Designing an antibody Fv against a bacterial plasmid stabilization protein

Target, the plasmid stabilization protein: MYTIVVSHSAEKDLERLPNAILKRVVIAIDGLASEPRPSGCKKLKGEKEQLYRVRIGDYRIIYMIADKIQVVDIRRIRHRKEVYE

Starting antibody Fv: VH: QVQLQQPGAELVQPGTSVRLSCKASGYTFTRYIIHWVKQRPGQGLEWIGEISPRYGFTNYNEKFKTKATLTVDKSSSTAYMQLSSLTSEDSAVYYCTRSLVTPFYFQYWGQGTLVTVSA VL: DIQMTQSPASLSASVGETVTITCRASGNIGDDLAWYQQKQGKSPQLLVYNANNLADGVPSRFSGSESGTQYSLKINSLQPEDFGSYYCQHHKSVVPTFGSGTKLELK

Modelled complex:
Amino acid sequence: MYTIVVSHSAEKDLERLPNAILKRVVIAIDGLASEPRPSGCKKLKGEKEQLYRVRIGDYRIIYMIADKIQVVDIRRIRHRKEVYE
Amino acid sequence: QVQLQQPGAELVQPGTSVRLSCKASGYTFTRYIIHWVKQRPGQGLEWIGEISPRYGFTNYNEKFKTKATLTVDKSSSTAYMQLSSLTSEDSAVYYCTRSLVTPFYFQYWGQGTLVTVSA
Amino acid sequence: DIQMTQSPASLSASVGETVTITCRASGNIGDDLAWYQQKQGKSPQLLVYNANNLADGVPSRFSGSESGTQYSLKINSLQPEDFGSYYCQHHKSVVPTFGSGTKLELK
Repeated sequence: MYTIVVSHSAEKDLERLPNAILKRVVIAIDGLASEPRPSGCKKLKGEKEQLYRVRIGDYRIIYMIADKIQVVDIRRIRHRKEVYE
Repeated sequence: QVQLQQPGAELVQPGTSVRLSCKASGYTFTRYIIHWVKQRPGQGLEWIGEISPRYGFTNYNEKFKTKATLTVDKSSSTAYMQLSSLTSEDSAVYYCTRSLVTPFYFQYWGQGTLVTVSA
Repeated sequence: DIQMTQSPASLSASVGETVTITCRASGNIGDDLAWYQQKQGKSPQLLVYNANNLADGVPSRFSGSESGTQYSLKINSLQPEDFGSYYCQHHKSVVPTFGSGTKLELK
């Protein structure tokens, strides 16, 4: 099983989520410990780090996978329309 | 191998409550969200709500928020839905089904419980 | 708030025909759409997930597709076991929402 680490930015993102979404996001993050690359995950191109995202409705969980040390680092939880408000 | 077992029928009186069961087997109960879906005779499907067995988190369709209460018993791998203040509008088949959060779809369904609210 | 308009409500066809059932979303749902089959007196069964992925064990005569906000389920060369009701379902807004259904009957 992978160890889940939640970044400071992601902790702040979690605090802003609607309650119904927060519940599903918490469950999804926990699931990444058992399967860091679930069906429907996408590797993000052009990033210096190996970043992935999964979709929860209109939200995306952006995370990094460090396979050698078996860590999933949760970086951001963003609404798909979060560009410039 | 994955099974969601539901009793076939419940006959109940108006104004009472009923608790429907959904016994899961063949998988790790706490890894999947349990959902409940209503279908009146000859009509479509309505999502009632969901419960995460691991966390006890619930989400409800607003239409059913005062009608249905979802619970789980992790030790028996059983999900429950209580329907309160029964009326003839509650006569329907009630399915349980399961999903992950992602990917999201309902592959396995219980056989459904026919609830009949007698006049 | 995303509504699904499913059509037709009923459809009569013969064994061997090809039929198409549609759902139209009132807004952008991407590929967050599934199709289910329900035979008389049985629970629903998953046919297609993520708009165009065939579920395990579903015959290849079934296919899902999307164009903009319109989603289609196509059944090539109908078999006797294909008659029943069909529902689309999206999950974009946390609350899974089913289409009103299409009853496919033997002509």

The site combines a helical face, running from Ala20 to Asp30, with the strand Val54 to Ile56 and nearby loops. The helix presents nonpolar Val26 and Ile27 among charged Lys23, Arg24 and Asp30. The antibody's CDR-H2 lies along this face, CDR-H3 reaches across to the strand, and the light chain meets target Ala20, Ile21, Arg24, Arg55 and Asp58.

Antibody residues carry H: for heavy or L: for light, and target residues have no prefix. Numbering is sequential along each chain, not by an antibody scheme. Every structure and outcome here comes from computation, not measurement. Each variant is made from, and compared with, the best design so far, called the template.

1. Is the H:p.Tyr55Asp variant a poorer binder than the starting template? Prediction: yes, a much poorer one. In CDR-H2, H:Tyr55 rests against target Val26, Ile27 and Asp30 and hydrogen-bonds to Asp30. With aspartate, the complex cannot be modelled reliably. Losing the ring and bringing a negative charge near Asp30 are both plausible causes.

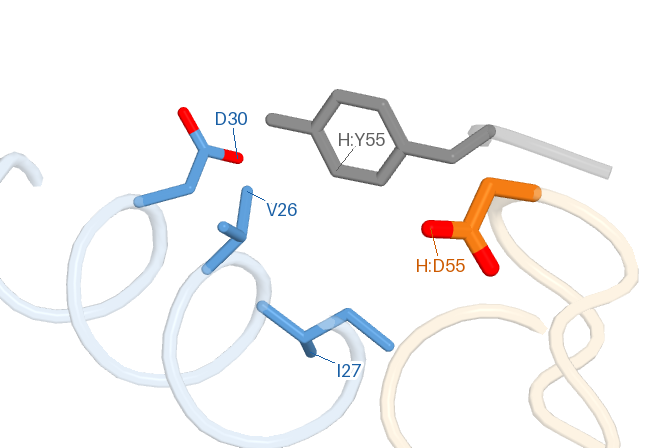
H:p.Tyr55Asp beside target Val26, Ile27 and Asp30, with the old side chain gray, the new one orange and target residues blue. Here and below, any dashes link polar atoms that lie close in one sampled model; the text follows the consensus of the predictions, so the two can differ.

2. Should H:p.Pro103Asp go into the affinity-maturation round? Prediction: no; it seems to undermine binding severely. H:Pro103, in CDR-H3, only grazes target Ser39, and the variant has no dependable placement on the target. So small a contact hardly explains the loss; the proline may instead be holding the loop in shape.

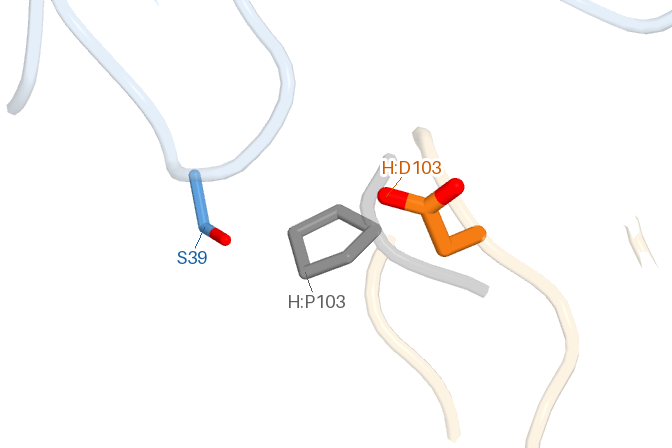
H:p.Pro103Asp laid onto the template's pose, near target Ser39.

3. Is the H:p.Thr102Val variant worse at binding than the template? Prediction: no, it is far better. The CDR-H3 threonine lies against target Val54 and Ile56, whereas valine lies against Pro38 and Val54. Elsewhere, L:Lys92 gains a hydrogen bond to the backbone of target Gly57. Exchanging a hydroxyl for a methyl keeps the branched shape and probably suits this nonpolar patch better. This variant becomes the template.

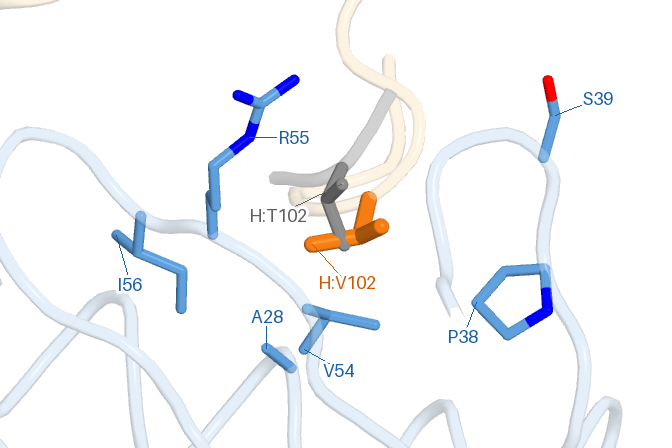
H:p.Thr102Val among target Pro38, Val54, Ile56 and their neighbours.

4. What happens to binding if we go with L:p.Pro96Gly? Prediction: it gets weaker. This CDR-L3 proline brushes target Arg24, while glycine makes no consistent contact. H:Phe104 now leans on Arg24, but L:Lys92 loses its hydrogen bond to Gly57. Glycine's flexibility may unsettle the loop that carries L:Lys92.

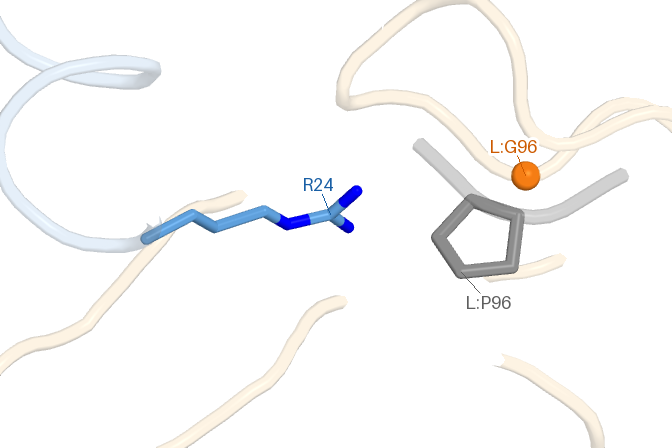
L:p.Pro96Gly beside target Arg24.

5. Might H:p.Pro103Asp be expected to bind more poorly than the template, now that H:Val102 is next door? Prediction: yes, much poorer binding is expected. The proline now sits against target Ser39, and aspartate again leaves the binding pose uncertain. The same result in both backgrounds suggests that this position needs proline's rigidity, tolerates negative charge badly, or both.

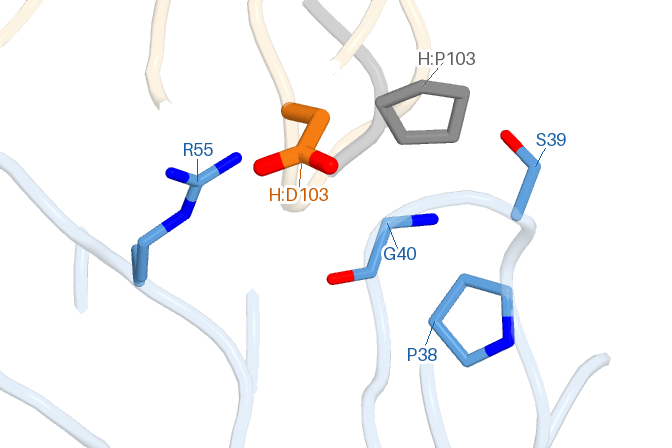
H:p.Pro103Asp near target Pro38, Ser39, Gly40 and Arg55.

6. Plainly, does L:p.Val94Tyr help or harm binding? Prediction: it harms it greatly. In CDR-L3, the valine nestles against target Ala20 and Ile21 and makes a backbone hydrogen bond to Arg24. Tyrosine keeps only the Ile21 contact. Its ring is probably too bulky to let the loop sit as before.

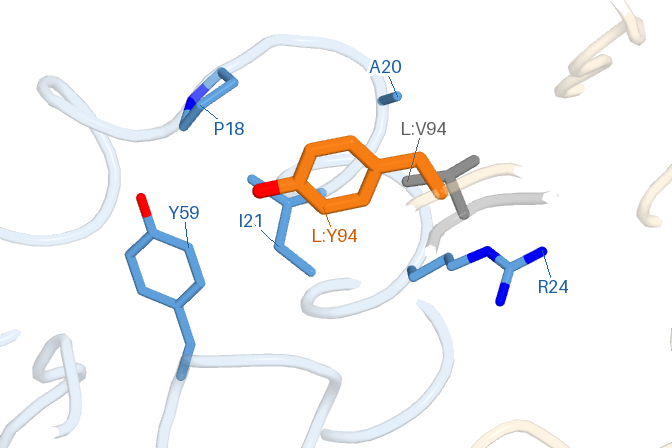
L:p.Val94Tyr among target Ala20, Ile21, Arg24 and their neighbours.

7. Is the H:p.Arg31Leu variant a poorer binder than the template? Prediction: yes, a poorer binder. The CDR-H1 arginine just reaches target Ser34, and leucine finds no lasting partner. The contacts explain little here, though a nonpolar side chain may be ill suited to the edge of the interface.

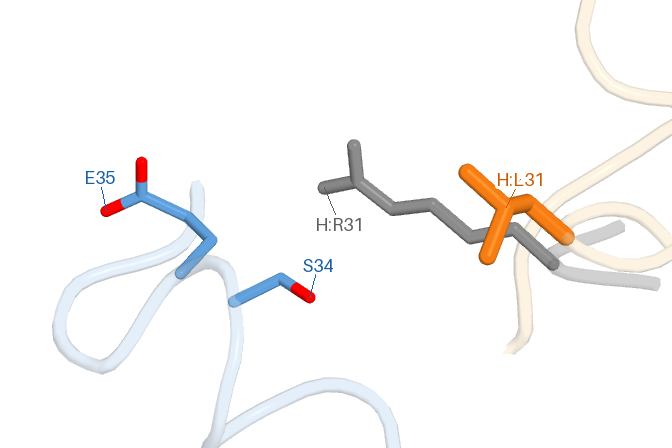
H:p.Arg31Leu near target Ser34 and Glu35.

8. Should H:p.Arg31Gln go into the affinity-maturation round? Prediction: optional; binding seems unaffected. Glutamine also gives up the glancing contact with target Ser34, while H:Asn59 gains a hydrogen bond to the backbone of Ala20. Set beside leucine, this suggests that polarity matters more here than positive charge. The template keeps H:Arg31.

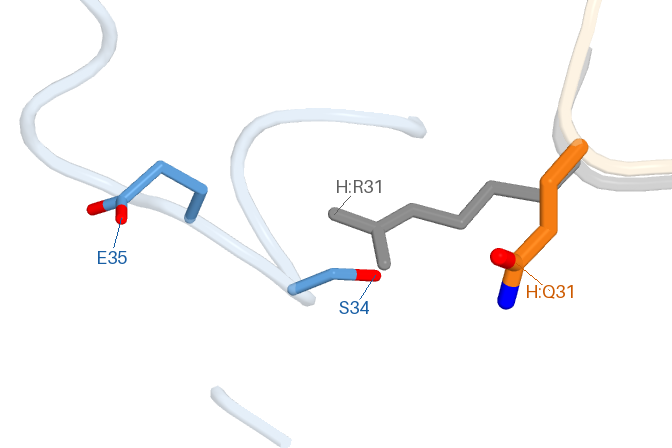
H:p.Arg31Gln near target Ser34 and Glu35.

9. Is the H:p.Phe57Ile variant worse at binding than the template? Prediction: yes, far worse. The CDR-H2 phenylalanine spans target Lys23, Val26 and Ile27. Isoleucine reaches only Lys23 and Ile27, and H:Tyr55 also loses touch with Val26. A broad ring appears to cover this helical face in a way that a smaller, branched side chain cannot.

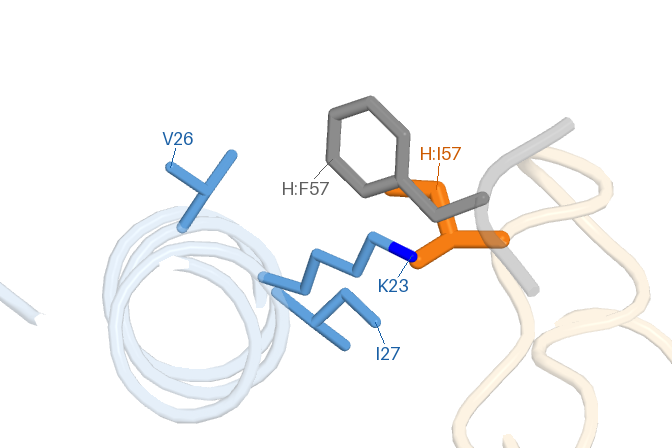
H:p.Phe57Ile beside target Lys23, Val26 and Ile27.

10. What happens to binding if we go with L:p.Asp31Glu? Prediction: it is roughly unchanged. At this CDR-L1 position, either acid forms a salt bridge with target Arg55, and the longer glutamate also lies against it. The charge pairing probably matters more than side-chain length. The template keeps L:Asp31.

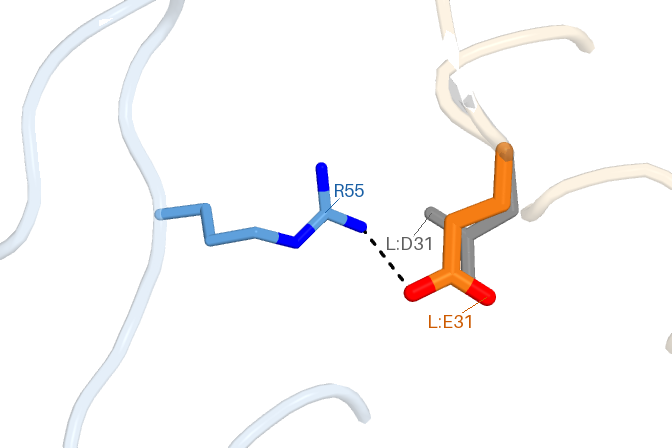
L:p.Asp31Glu beside target Arg55.

11. Might the H:p.Tyr55Ser variant be expected to bind more poorly? Prediction: yes, much more poorly. The template's tyrosine contacts target Val26 and Asp30; with serine, no trustworthy pose emerges. Serine is uncharged, so repulsion cannot account for both this result and the aspartate one. The missing ring is the likelier common cause.

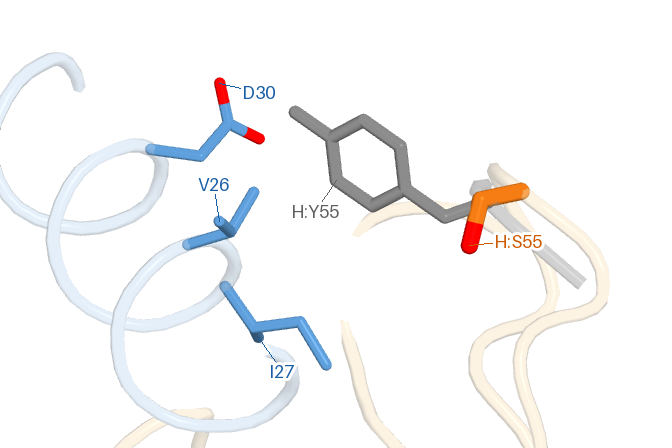
H:p.Tyr55Ser laid onto the template's pose, beside target Val26, Ile27 and Asp30.

12. Plainly, does H:p.Ser52Tyr help or harm binding? Prediction: it helps. The CDR-H2 serine touches target Ile27. Tyrosine keeps that contact and adds a hydrogen bond to Asp30, presumably because the ring carries its hydroxyl far enough to reach the carboxylate. This variant, which retains H:Val102, becomes the template.

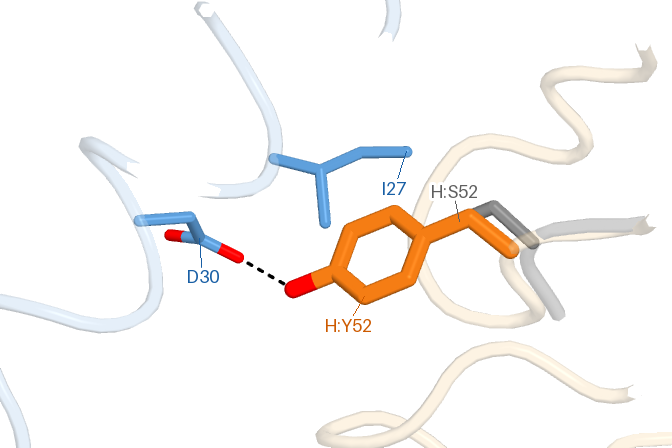
H:p.Ser52Tyr beside target Ile27 and Asp30.

13. Is the H:p.Asn59Lys variant a poorer binder than the template? Prediction: yes, by a wide margin. The CDR-H2 asparagine fits against target Ala20, which lysine scarcely reaches. A long, positive side chain may also be unwelcome so near target Lys23 and Arg24.

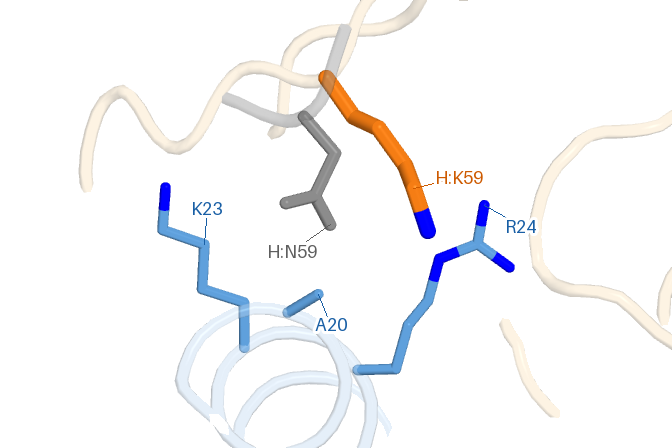
H:p.Asn59Lys near target Ala20, Lys23 and Arg24.

14. Should H:p.Tyr55Pro go into the affinity-maturation round? Prediction: no; it seems to undermine binding badly. In this template, H:Tyr55 both touches and hydrogen-bonds to target Asp30, whereas proline holds no stable contact. H:Tyr52 also loses its bond to Asp30, and H:Phe57 its contact with Val26. Beyond removing the aromatic ring, proline may distort CDR-H2.

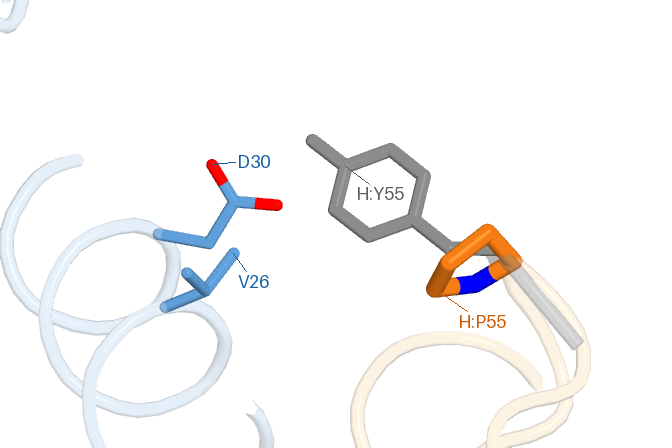
H:p.Tyr55Pro near target Val26 and Asp30.

15. Is the H:p.Val101Tyr variant worse at binding than the template? Prediction: yes, far worse. This CDR-H3 valine sits between helix and strand, against target Arg24, Ile27, Ala28 and Ile56. Tyrosine loses Ala28 but keeps the others and hydrogen-bonds to Arg24, while L:Ser93 gains a backbone hydrogen bond to the same arginine. The ring probably crowds a snug hollow, at a cost the new bonds do not repay.

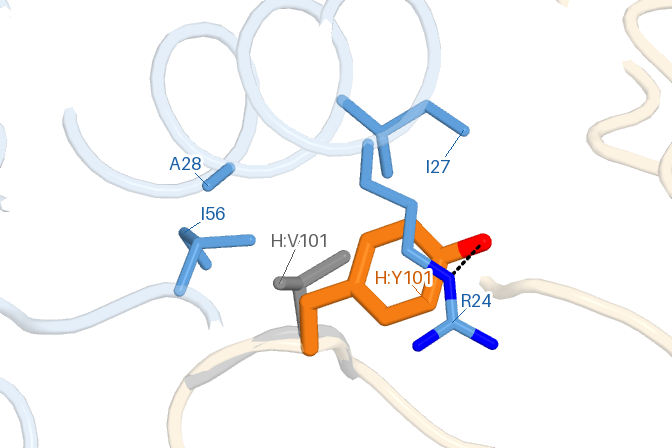
H:p.Val101Tyr among target Arg24, Ile27, Ala28 and Ile56.

16. What happens to binding if we go with H:p.Tyr52Ala? Prediction: it gets weaker. Alanine still touches target Ile27 but cannot hydrogen-bond to Asp30. The original serine lacks that bond too, which supports the idea that tyrosine's advantage lies in its reach.

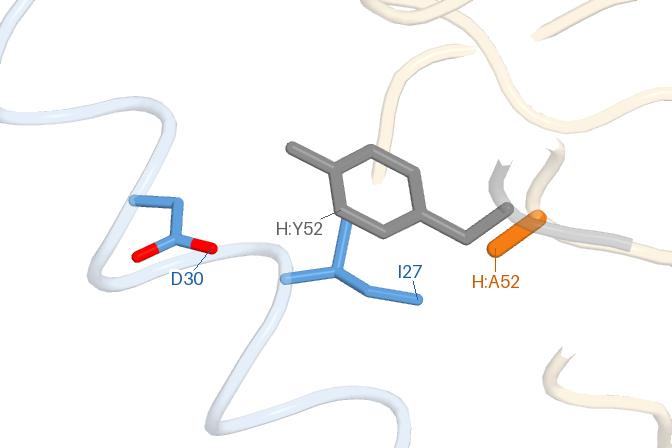
H:p.Tyr52Ala beside target Ile27 and Asp30.

17. Might the L:p.Asn28Glu variant be expected to bind more poorly? Prediction: no; binding should be similar. The CDR-L1 asparagine only skims target Arg80, while glutamate forms a salt bridge with it. At the rim, competition from water may leave such a bridge with little net value. The template keeps L:Asn28.

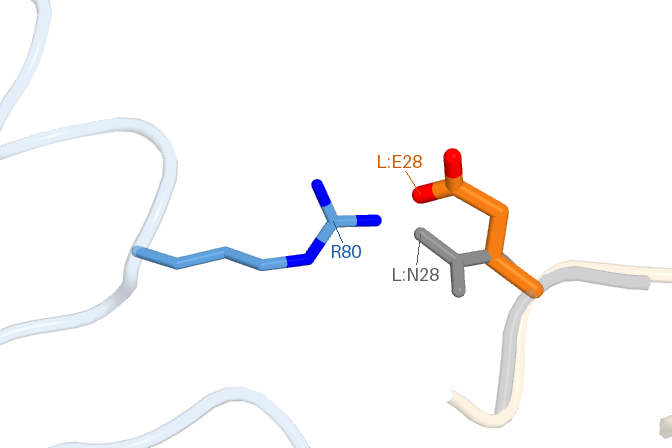
L:p.Asn28Glu beside target Arg80.

The best design overall carries H:p.Ser52Tyr/H:p.Thr102Val. It is predicted to bind far better than the starting Fv, and its interface is modelled with confidence.

Final Fv: VH: QVQLQQPGAELVQPGTSVRLSCKASGYTFTRYIIHWVKQRPGQGLEWIGEIYPRYGFTNYNEKFKTKATLTVDKSSSTAYMQLSSLTSEDSAVYYCTRSLVVPFYFQYWGQGTLVTVSA VL: DIQMTQSPASLSASVGETVTITCRASGNIGDDLAWYQQKQGKSPQLLVYNANNLADGVPSRFSGSESGTQYSLKINSLQPEDFGSYYCQHHKSVVPTFGSGTKLELK

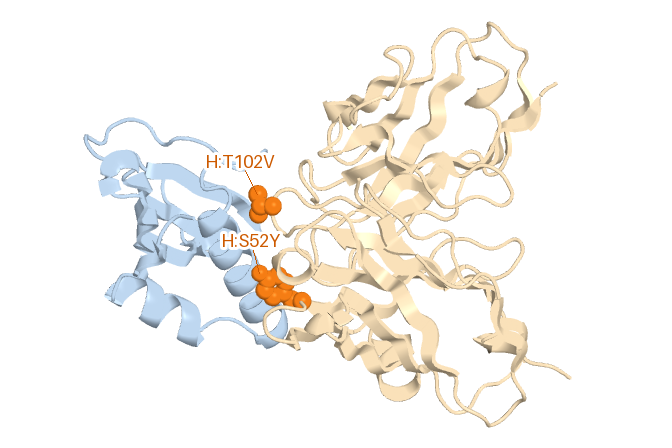
The whole final complex, with the target pale blue, the antibody pale orange and the side chains from H:p.Ser52Tyr/H:p.Thr102Val as orange spheres.

What does this target want from a binder? Along the helix, the predictions favor aromatic side chains in CDR-H2: H:Phe57 over target Lys23, Val26 and Ile27, and H:Tyr52 and H:Tyr55 hydrogen-bonding to Asp30. They favor compact, nonpolar side chains at H:Val101 between helix and strand, at H:Val102 against Pro38 and Val54, and at L:Val94 against Ala20 and Ile21. They also favor keeping H:Asn59, H:Pro103 and L:Pro96, with a polar residue at H:31.

Modelled salt bridges surround this core: H:Glu50 with target Arg24, H:Arg54 with Asp30, L:Asp31 and L:Asp32 with Arg55, and L:Lys92 with Asp58. No variant removes these charges, so their worth is untested, and an added bridge to Arg80 brings no predicted gain.

The predictions argue against removing the CDR-H2 rings, putting tyrosine at H:101 or L:94, and placing lysine at H:59, aspartate at H:103, leucine at H:31 or glycine at L:96. They favor a new hydrogen bond where it leaves the existing fit intact.